Recognition of a nucleotide kinase by an antibody Fv

The starting design was an antibody Fv modelled against a nucleotide kinase, or possibly one domain of it. All structures and outcomes described here came from computation, and none was measured.

Target sequence: MENKYEYVNHPSHYTAGGVEAIDVIEAWDLNFNLGSVVKYISRAGKKPSGSLDKDHKQLEDLKKALWYMNREVERLAKLVDKSK

Starting design: VH: EVQLVESGGNLVQPGGSLRLSCEVSGFDFSGDDTSWVRQAPGQGLEWLSIIHPENYTYYAESVKDRFTISRPDSKNTLYLQMNSLRAEDTGTYFCARELFTFDDYDVVWGQGTTVTVSS VL: DIQMTQSPSSLSASVGDRVTITCQASQDISKFLNWYQQKPGKAPKLLIYGASSLETGVSSKFSGSGSGTHFTLTISSLQPEDIATYYCQQILEEPWSFGGGTKVEIK

Modelled complex:
């Protein structure tokens, strides 16, 4: 699957400990799906916990990461099936 | 409550330009996906573009290089800039907020704004 | 790109009838399939997501089934308020393609 997505260089910080999510994505040469997983994990790790509204938002970010992880799994599963 | 309201639809001549606006409320605009979808009169739905968090964008081939989706961080507004308009761009344009989660999917649509491209 | 072929393009049925609409994907989309209802002059309304999961607030007369390439939307007992056009949509791979629609009418 070719990369069809464009990144517009208007950075907002999915930053944890002085590392931006985009730095990880570029350093690890991640595709769009895996890059999205890293972005949502970074967002979830920064949200304060301990209130119901904030816990719901953290859970939502984790579920968004799972969506993109699942989509990548399905993409790869189709490729593995074709190669056998 | 999630709400989306489109505006900016108008009558324009072929080759012209138009910018559609979608005012949003009730959700984390910077953290959610938002899309434009159109429908020609009497025809089906055609997905056009999506903007993801961090302004990652994708365009359907039919509008690539002519349309630009954007959402400035300081506003609760999604835009669709349409250039080099053609008669086949005539239709109702909807904005939508899409929520992709592992065990759920949801979408909220605006009511649409009408664009007519005619000589 | 993934094409979605929807059938029939239109149908006419009596009040109380069971109605079935089908959608075929040009390649395996697993369960990444939505169903929408659209009434004239209105935005589409999500009915089913994930091929078979009923959206909150949607009547249980609607049901979806299928996986892979063949999907079905069923209306268990057709009523006048169900007059609309129904669309499937795949969301595995951009562009999110829609089927051509099925216009449902009452005889």
């Amino acid at each position: 699957m070719e990369n069809k997505y464009e990144y517009v260089n208007h950075p907002s910080h999915y930053t944890a400990g002085g590392v931006e999510a985009i730095d990880v994505i570029e350093a690890w040469d991640l595709n769009f799906n895996l890059g999205s997983v890293v972005k949502y994990i970074s967002r979830a790790g920064k949200k304060p916990s301990g209130s119901l509204d904030k816990d719901h938002k953290q859970l939502e970010d984790l579920k968004k990461a799972l969506w993109y992880m699942n989509r990548e799994v399905e993409r790869l599963a189709k490729l593995v099936d074709k190669s056998k | 409550e999630v709400q989306l309201v489109e505006s900016g639809g108008n009558l324009v001549q072929p080759g012209g330009s138009l910018r559609l606006s979608c005012e949003v409320s009730g959700f984390d605009f910077s953290g959610d996906d938002t899309s434009w979808v159109r429908q020609a009169p009497g025809q089906g739905l055609e997905w056009l573009s999506i903007i993801h968090p961090e302004n990652y964008t994708y365009y359907a081939e039919s509008v690539k290089d002519r349309f630009t989706i954007s959402r400035p961080d300081s506003k609760n507004t999604l835009y669709l800039q349409m250039n080099s308009l053609r008669a086949e761009d005539t239709g109702t344009y909807f904005c939508a907020r899409e929520l992709f989660t592992f065990d759920d999917y949801d979408v909220v649509w605006g009511q649409g704004t009408t664009v007519t491209v005619s000589s | 790109d993934i094409q979605m072929t929807q059938s029939p393009s239109s149908l006419s049925a009596s009040v109380g009838d069971r109605v079935t609409i089908t959608c075929q994907a040009s390649q395996d989309i697993s369960k990444f399939l939505n169903w929408y209802q659209q009434k004239p002059g209105k935005a589409p309304k999500l009915l089913i997501y994930g091929a078979s999961s009923l959206e909150t607030g949607v009547s249980s007369k609607f049901s979806g089934s299928g996986s892979g390439t063949h999907f079905t939307l069923t209306i268990s007992s057709l009523q006048p308020e169900d007059i609309a056009t129904y669309y499937c949509q795949q969301i595995l791979e951009e562009p999110w393609s829609f089927g051509g629609g099925t216009k449902v009418e009452i005889k």

Binder residues are marked HC (heavy chain) or LC (light chain) and numbered sequentially along each chain; unmarked residues belong to the target.

The first HC loop made salt bridges from HC Asp28 to Arg43 and from HC Asp32 to Lys64. The second lay against Phe32, Lys39 and the target's N-terminal segment, while the third placed HC Phe100 on Trp67 and HC Asp103 against Lys63. LC Phe32 rested on Trp67, Arg71 and Glu74. Each candidate was made from, and compared with, the best design so far, called the template.

1. With HC asparagine 55 to threonine, tyrosine 56 to aspartate, phenylalanine 102 to leucine and aspartate 103 to glutamate, the complex was predicted to form less readily. No reliable pose emerged. HC Tyr56 had lain against Tyr7, Phe32 and Lys39, and HC Phe102 against Leu66 and Asn70, so removing both rings may have cost useful packing.

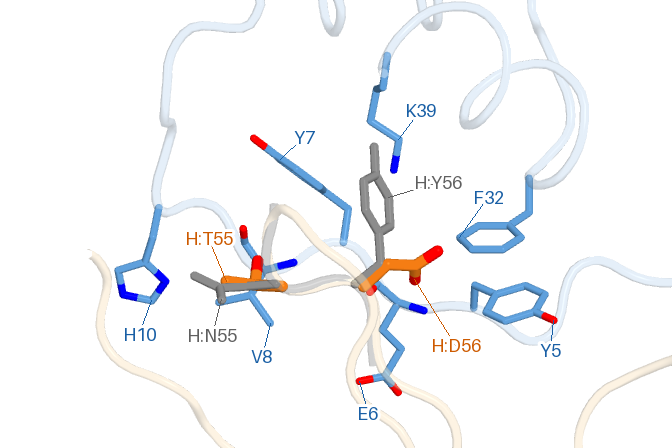
HC tyrosine 56 to aspartate and asparagine 55 to threonine, overlaid on the earlier pose, with old side chains gray, new ones orange, and target residues including Tyr7, Phe32 and Lys39 blue. In every panel, a dashed line is a polar contact in that particular model; the text goes by what most predictions agree on, which may be fewer bonds.

2. The predicted outcome of HC tyrosine 56 to glutamine, threonine 101 to valine and phenylalanine 102 to glutamate was a loss against the template. The same rings gave way to polar groups, and HC Thr101, formerly against Lys63, lost its hydroxyl. The candidate could not be placed with confidence, leaving the cause unresolved.

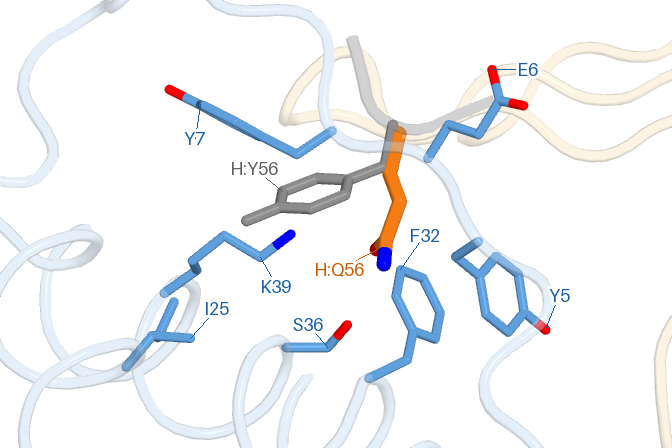
HC tyrosine 56 to glutamine, overlaid on the earlier pose near Tyr7, Phe32 and Lys39.

3. Computation placed HC glycine 31 to aspartate, proline 53 to valine and tyrosine 56 to glutamine above the template. HC Asp31 kept the backbone hydrogen bond to Lys64 and added salt bridges to Arg43 and Lys57. HC Val53 packed against Tyr40 and bonded through its backbone to Lys39, while HC Gln56 stayed on Phe32 and also hydrogen-bonded to Lys39. Better polar pairing with this basic surface probably helped. This candidate became the template.

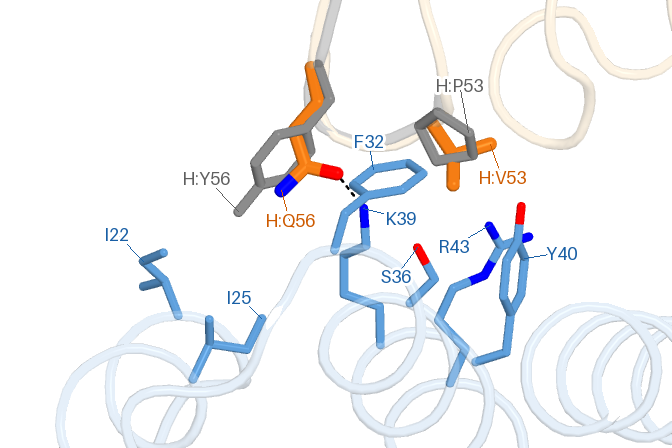
HC tyrosine 56 to glutamine and proline 53 to valine, near Phe32, Lys39 and Tyr40.

4. For HC aspartate 32 to tryptophan and phenylalanine 102 to leucine, with LC aspartate 28 to glutamate and leucine 92 to valine, the computed change in binding was a large decrease. No dependable pose was found. Tryptophan removed a charge uncomfortably close to Glu60, but it also removed the salt-bridge partner of Lys64 and may have been too bulky.

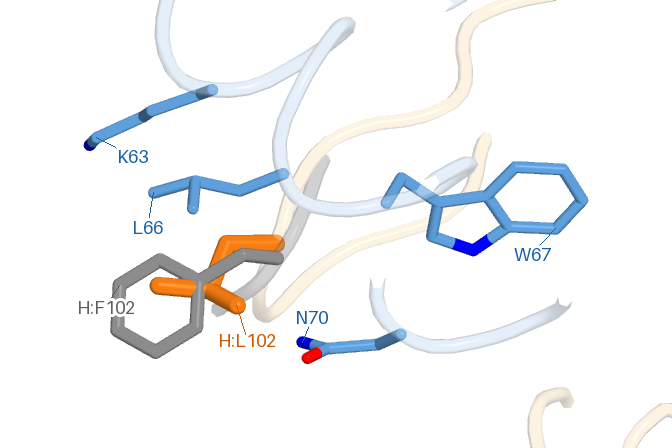
HC phenylalanine 102 to leucine, beside Lys63, Leu66, Trp67 and Asn70.

5. The candidate carrying HC aspartate 31 to proline, HC leucine 99 to phenylalanine and LC leucine 92 to isoleucine was modelled as a severely compromised binder. Its position on the target was uncertain. Proline could not reproduce the salt bridges of HC Asp31 and may have distorted a backbone that had bonded to Lys64, although its effect was not isolated.

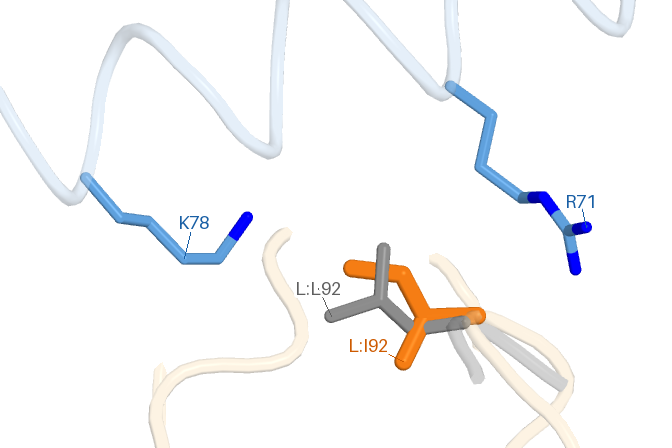
LC leucine 92 to isoleucine, overlaid on the earlier pose near Arg71 and Lys78.

6. With HC phenylalanine 102 to arginine, LC phenylalanine 32 to methionine and LC leucine 92 to isoleucine introduced, predicted affinity fell sharply. Without a trustworthy pose, only the old contacts offered clues. Arginine would have brought positive charge near Lys63, and methionine lacked the flat face that had covered Trp67, Arg71 and Glu74.

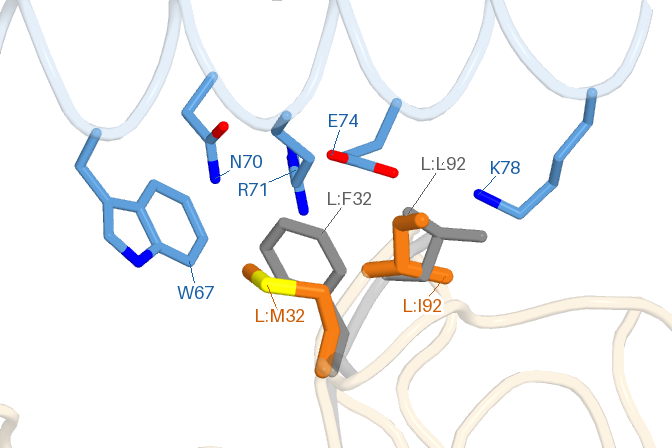
LC phenylalanine 32 to methionine and leucine 92 to isoleucine, overlaid on the earlier pose near Trp67, Arg71 and Lys78.

7. After HC histidine 52 to asparagine, phenylalanine 102 to glutamate and tyrosine 105 to valine, the complex was expected to form far more readily. In a shifted pose, HC Asn52 stayed on Phe32 and hydrogen-bonded to Ser36 instead of Tyr68. HC Glu102 retained the Leu66 contact and the main-chain bond with Lys63, and now packed against that lysine, whose charge plausibly suited it. HC Val105 only grazed Trp67. Elsewhere, hydrogen bonds to Lys39 were lost, but HC Ile50 reached Phe32 and HC Asp32 escaped the like charge of Glu60. HC Glu102 had also appeared in candidate 2, so context apparently mattered. All three mutations entered the template.

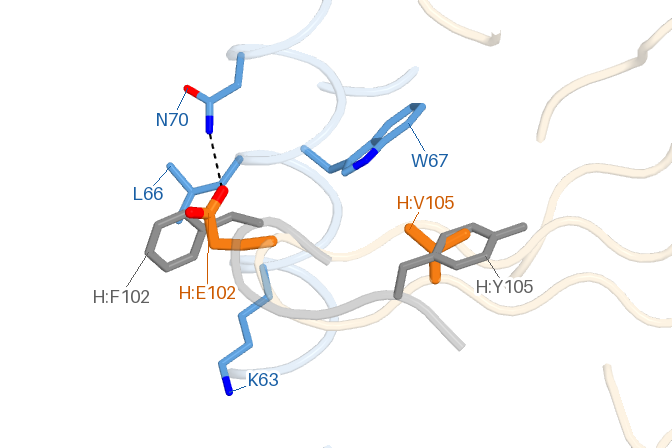
HC phenylalanine 102 to glutamate and tyrosine 105 to valine, near Lys63, Leu66 and Trp67.

8. HC asparagine 52 to glutamine and glutamate 102 to asparagine, with LC serine 30 to histidine and phenylalanine 32 to tryptophan, gave a large predicted loss. Both new LC rings contacted Glu74, and HC Asn102 preserved the earlier contacts. However, the longer HC Gln52 bonded to Tyr68 in place of Ser36, the pose moved, and salt bridges from HC Asp31 to Arg43 and HC Asp32 to Lys64 broke. That rearrangement may have outweighed the added packing.

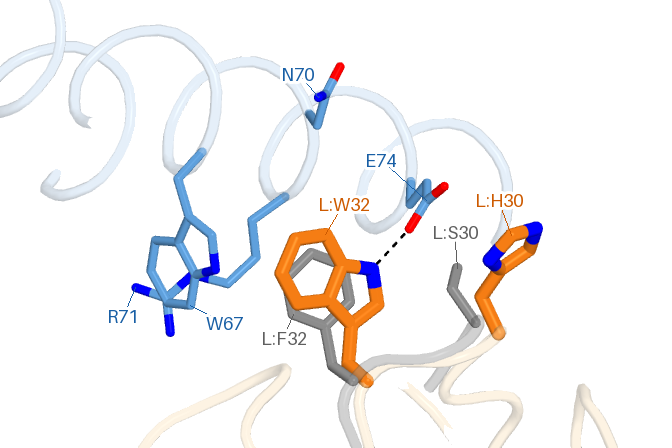
LC phenylalanine 32 to tryptophan and serine 30 to histidine near Trp67 and Glu74, with the old binder overlaid on the new pose.

9. HC aspartate 31 to glycine, asparagine 52 to glutamate, glutamine 56 to tyrosine and threonine 101 to serine placed the candidate below the template in predicted binding. The Fv sat differently altogether: HC Glu52 paired with Arg43 and Lys57, and HC Tyr56 lay against Lys57. Both positions had left Phe32, suggesting that the new salt bridges were a poor exchange for the former fit.

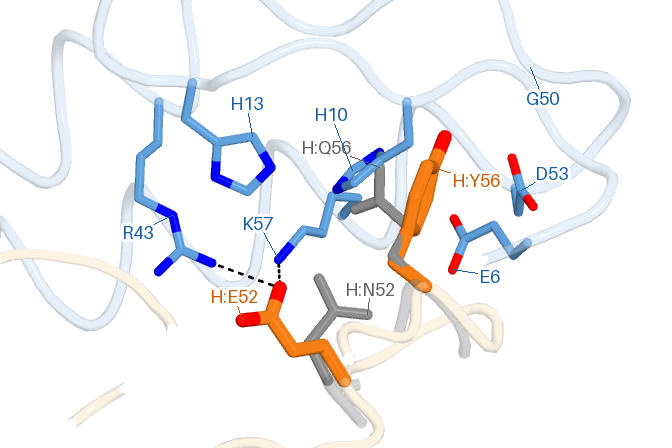
HC glutamine 56 to tyrosine and asparagine 52 to glutamate near Arg43 and Lys57, with the old binder overlaid on the new pose.

10. HC glutamate 102 to glutamine, HC aspartate 103 to serine and LC phenylalanine 32 to leucine produced a steep decrease in computed binding. The model settled on no convincing pose. Neutralizing both acids beside Lys63 and removing the ring against Trp67 and Arg71 were each plausible causes.

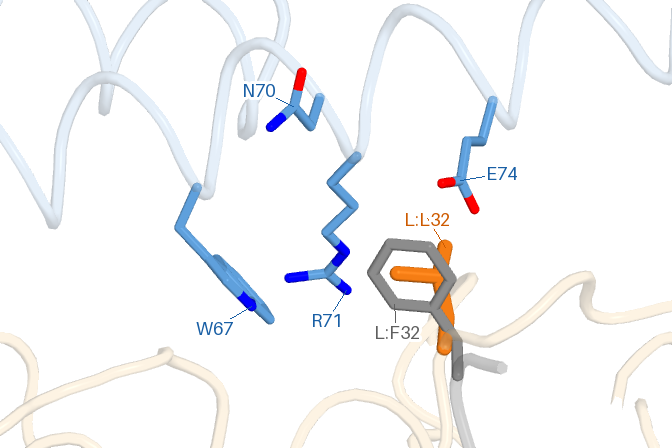
LC phenylalanine 32 to leucine, beside Trp67, Arg71 and Glu74.

11. With HC aspartate 31 to tryptophan, HC valine 53 to leucine and LC serine 30 to tyrosine, the candidate behaved in the model as a much poorer binder. HC Trp31 spread over His13, Tyr14, Lys39 and Arg43, but gave up the Arg43 salt bridge and the backbone bond to Lys64. HC Leu53 lost Tyr40, while LC Tyr30 met Glu74. The pose shifted, perhaps to accommodate the added bulk.

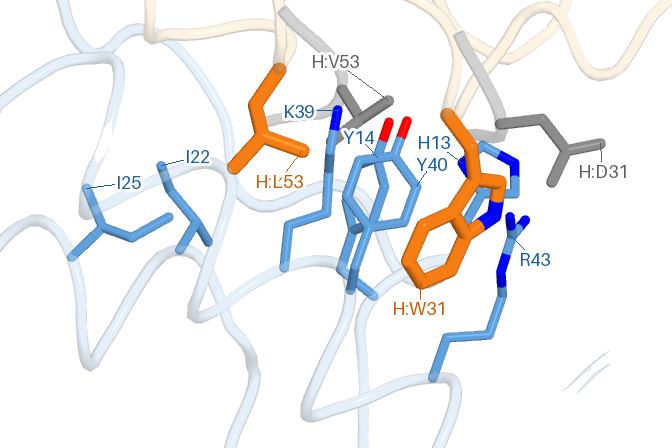
HC aspartate 31 to tryptophan and valine 53 to leucine near Lys39, Tyr40 and Arg43, with the old binder overlaid on the new pose.

12. With HC serine 30 to aspartate, glutamate 54 to alanine and tyrosine 58 to glutamate, plus LC tryptophan 96 to phenylalanine, predicted affinity rose. HC Glu58 reached Phe32, whereas the tyrosine had made no lasting contact, and LC Phe96 settled on Arg71, which the tryptophan had only brushed. HC Asp30 kept the backbone bond to Arg43, and HC Ala54 still touched Lys39 without the former salt bridge. The new packing may have compensated for this and for a lost bridge between LC Glu94 and Arg71. This candidate became the template.

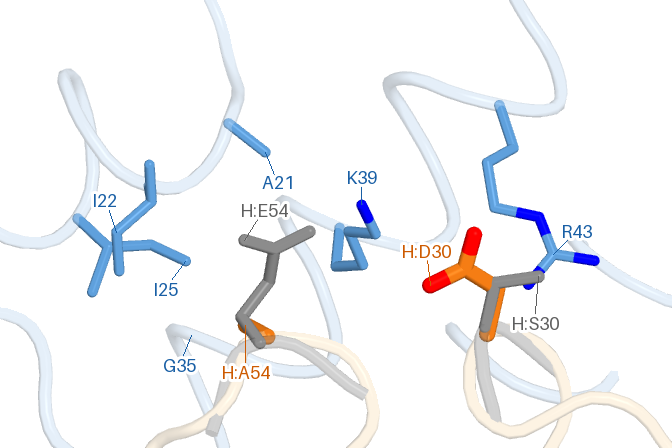
HC glutamate 54 to alanine and serine 30 to aspartate, near Ile22, Ile25, Lys39 and Arg43.

13. Given HC leucine 99 to lysine, HC threonine 101 to valine and LC glutamate 94 to phenylalanine, the complex was predicted to form about as readily. HC Lys99 made a salt bridge with Glu60, HC Val101 added packing there, and LC Phe94 reached the target's Phe32. HC Asp103, however, lost its hold on Lys63, possibly cancelling these gains. The template was retained.

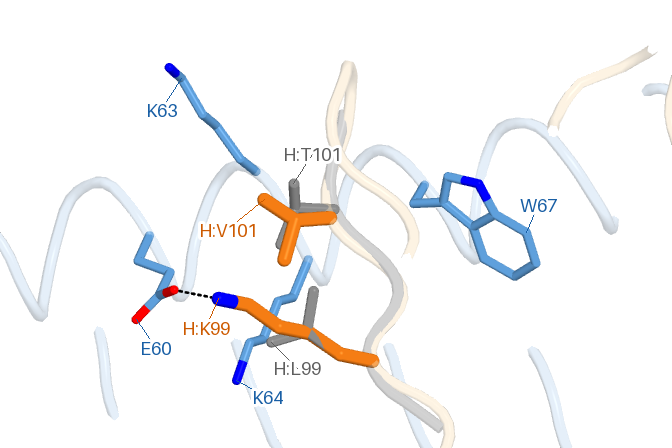
HC threonine 101 to valine and leucine 99 to lysine, near Glu60, Lys63 and Lys64.

14. The computed outcome of HC alanine 54 to arginine, HC threonine 101 to leucine and LC isoleucine 29 to leucine was a loss. HC Arg54 left Lys39 for Ile22, Ile25 and a salt bridge with Glu26, while HC Gln56 lost Ile25. HC Leu101 added contact with Glu60. These exchanges did not clearly explain the result.

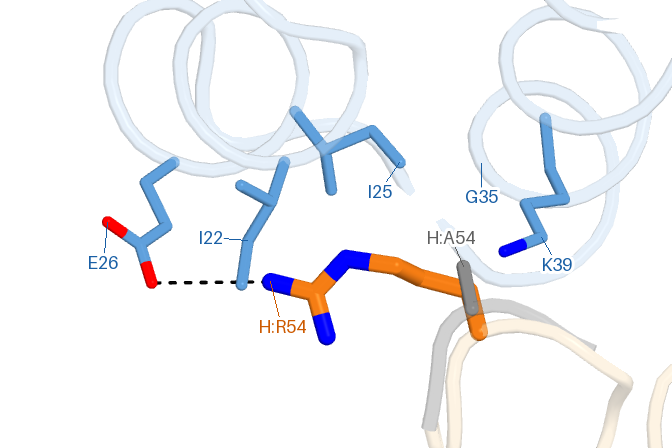
HC alanine 54 to arginine, near Ile22, Ile25, Glu26 and Lys39.

15. Modelling put HC asparagine 52 to valine, with LC phenylalanine 32 to methionine and isoleucine 91 to phenylalanine, far below the template. HC Val52 still touched the target's Phe32 but could not hydrogen-bond to its backbone or to Ser36, and HC Gln56 lost its bond to Asn31. LC Met32 no longer reached Trp67, whereas LC Phe91 kept the earlier contacts. The lost polar bonds and aromatic packing were the likeliest causes.

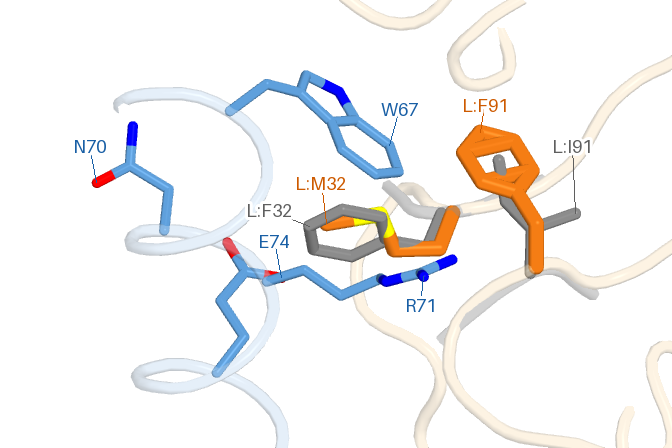
LC phenylalanine 32 to methionine and isoleucine 91 to phenylalanine, near Trp67 and Arg71.

16. HC aspartate 31 to threonine, phenylalanine 100 to tyrosine and threonine 101 to serine brought essentially no change in predicted binding. HC Thr31 traded the Arg43 salt bridge for packing but kept its backbone bonds to Tyr40 and Lys64, suggesting that charge here was dispensable in this setting. HC Tyr100 and HC Ser101 preserved their predecessors' contacts. The mutations were not carried forward.

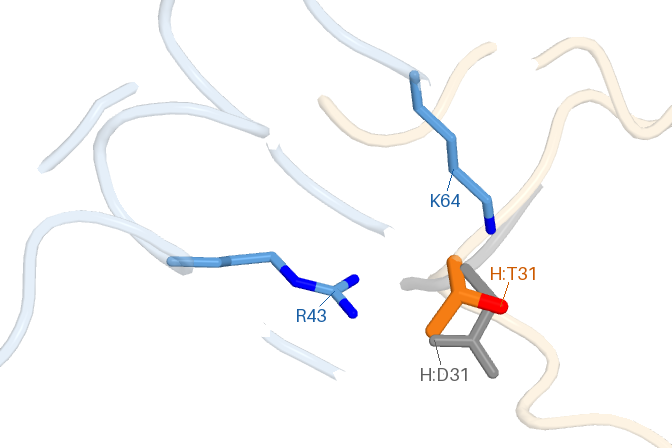
HC aspartate 31 to threonine, beside Arg43 and Lys64.

17. The candidate with HC leucine 99 to methionine, LC phenylalanine 32 to tryptophan and LC glutamate 93 to glutamine was modelled as roughly equivalent to the template. HC Met99 reached Lys64, LC Gln93 stayed on Arg75, and LC Trp32 added Asn70 packing and a hydrogen bond to Glu74. The extra contacts brought no evident benefit, but they suggested that this tryptophan alone did not explain candidate 8. The template stood.

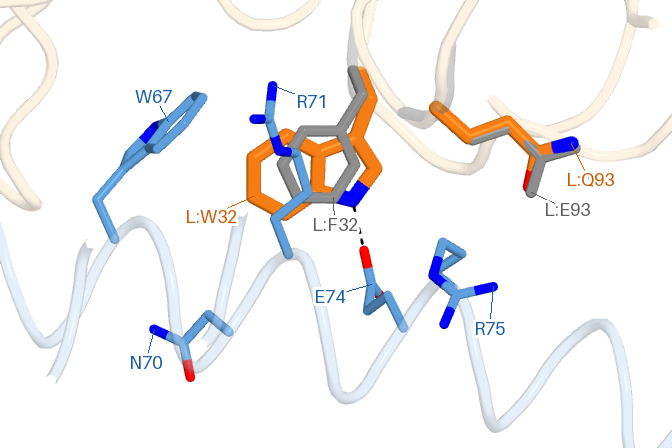
LC phenylalanine 32 to tryptophan and glutamate 93 to glutamine, near Trp67, Glu74 and Arg75.

The best design overall was candidate 12, which also carried the mutations of candidates 3 and 7. Its interface was modelled with confidence, and its predicted binding far exceeded that of the starting design.

Final design: VH: EVQLVESGGNLVQPGGSLRLSCEVSGFDFDDDDTSWVRQAPGQGLEWLSIINVANQTEYAESVKDRFTISRPDSKNTLYLQMNSLRAEDTGTYFCARELFTEDDVDVVWGQGTTVTVSS VL: DIQMTQSPSSLSASVGDRVTITCQASQDISKFLNWYQQKPGKAPKLLIYGASSLETGVSSKFSGSGSGTHFTLTISSLQPEDIATYYCQQILEEPFSFGGGTKVEIK

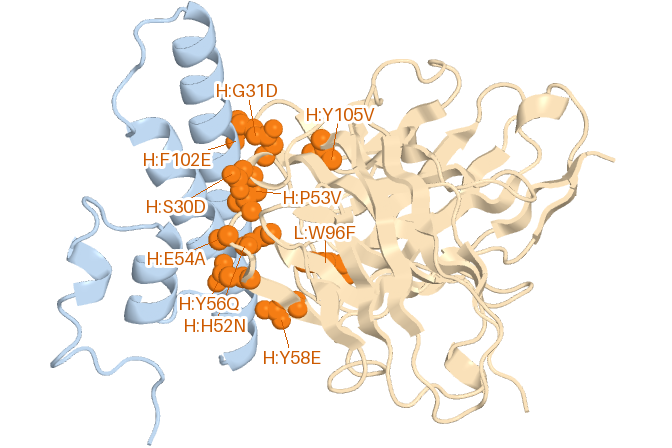
The whole final complex, with the target pale blue, the binder pale orange, and side chains that differed from the start as orange spheres.

On this largely helical, basic surface, the predictions favored acidic loops combined with aromatic packing. HC Asp31, HC Asp32, HC Asp103 and LC Asp28 paired with Arg43, Lys64, Lys63 and Lys78 respectively, and HC Glu102 lay along Lys63, although individual salt bridges could be traded. Rings suited the region around Trp67: phenylalanine or tyrosine at HC 100, and phenylalanine or, in one setting, tryptophan at LC 32. Around the target's Phe32, the preferred residues were amides that both packed and hydrogen-bonded, HC Asn52 and HC Gln56, with compact HC Val53 and HC Ala54 against Lys39.

The predictions disfavored combinations that replaced HC Asn52, removed the ring at LC 32, neutralized both acids beside Lys63, or put proline or tryptophan at HC 31. Because mutations always came in groups, these preferences remained inferences. Added contacts tended to count for little when established hydrogen bonds and packing were surrendered to make them.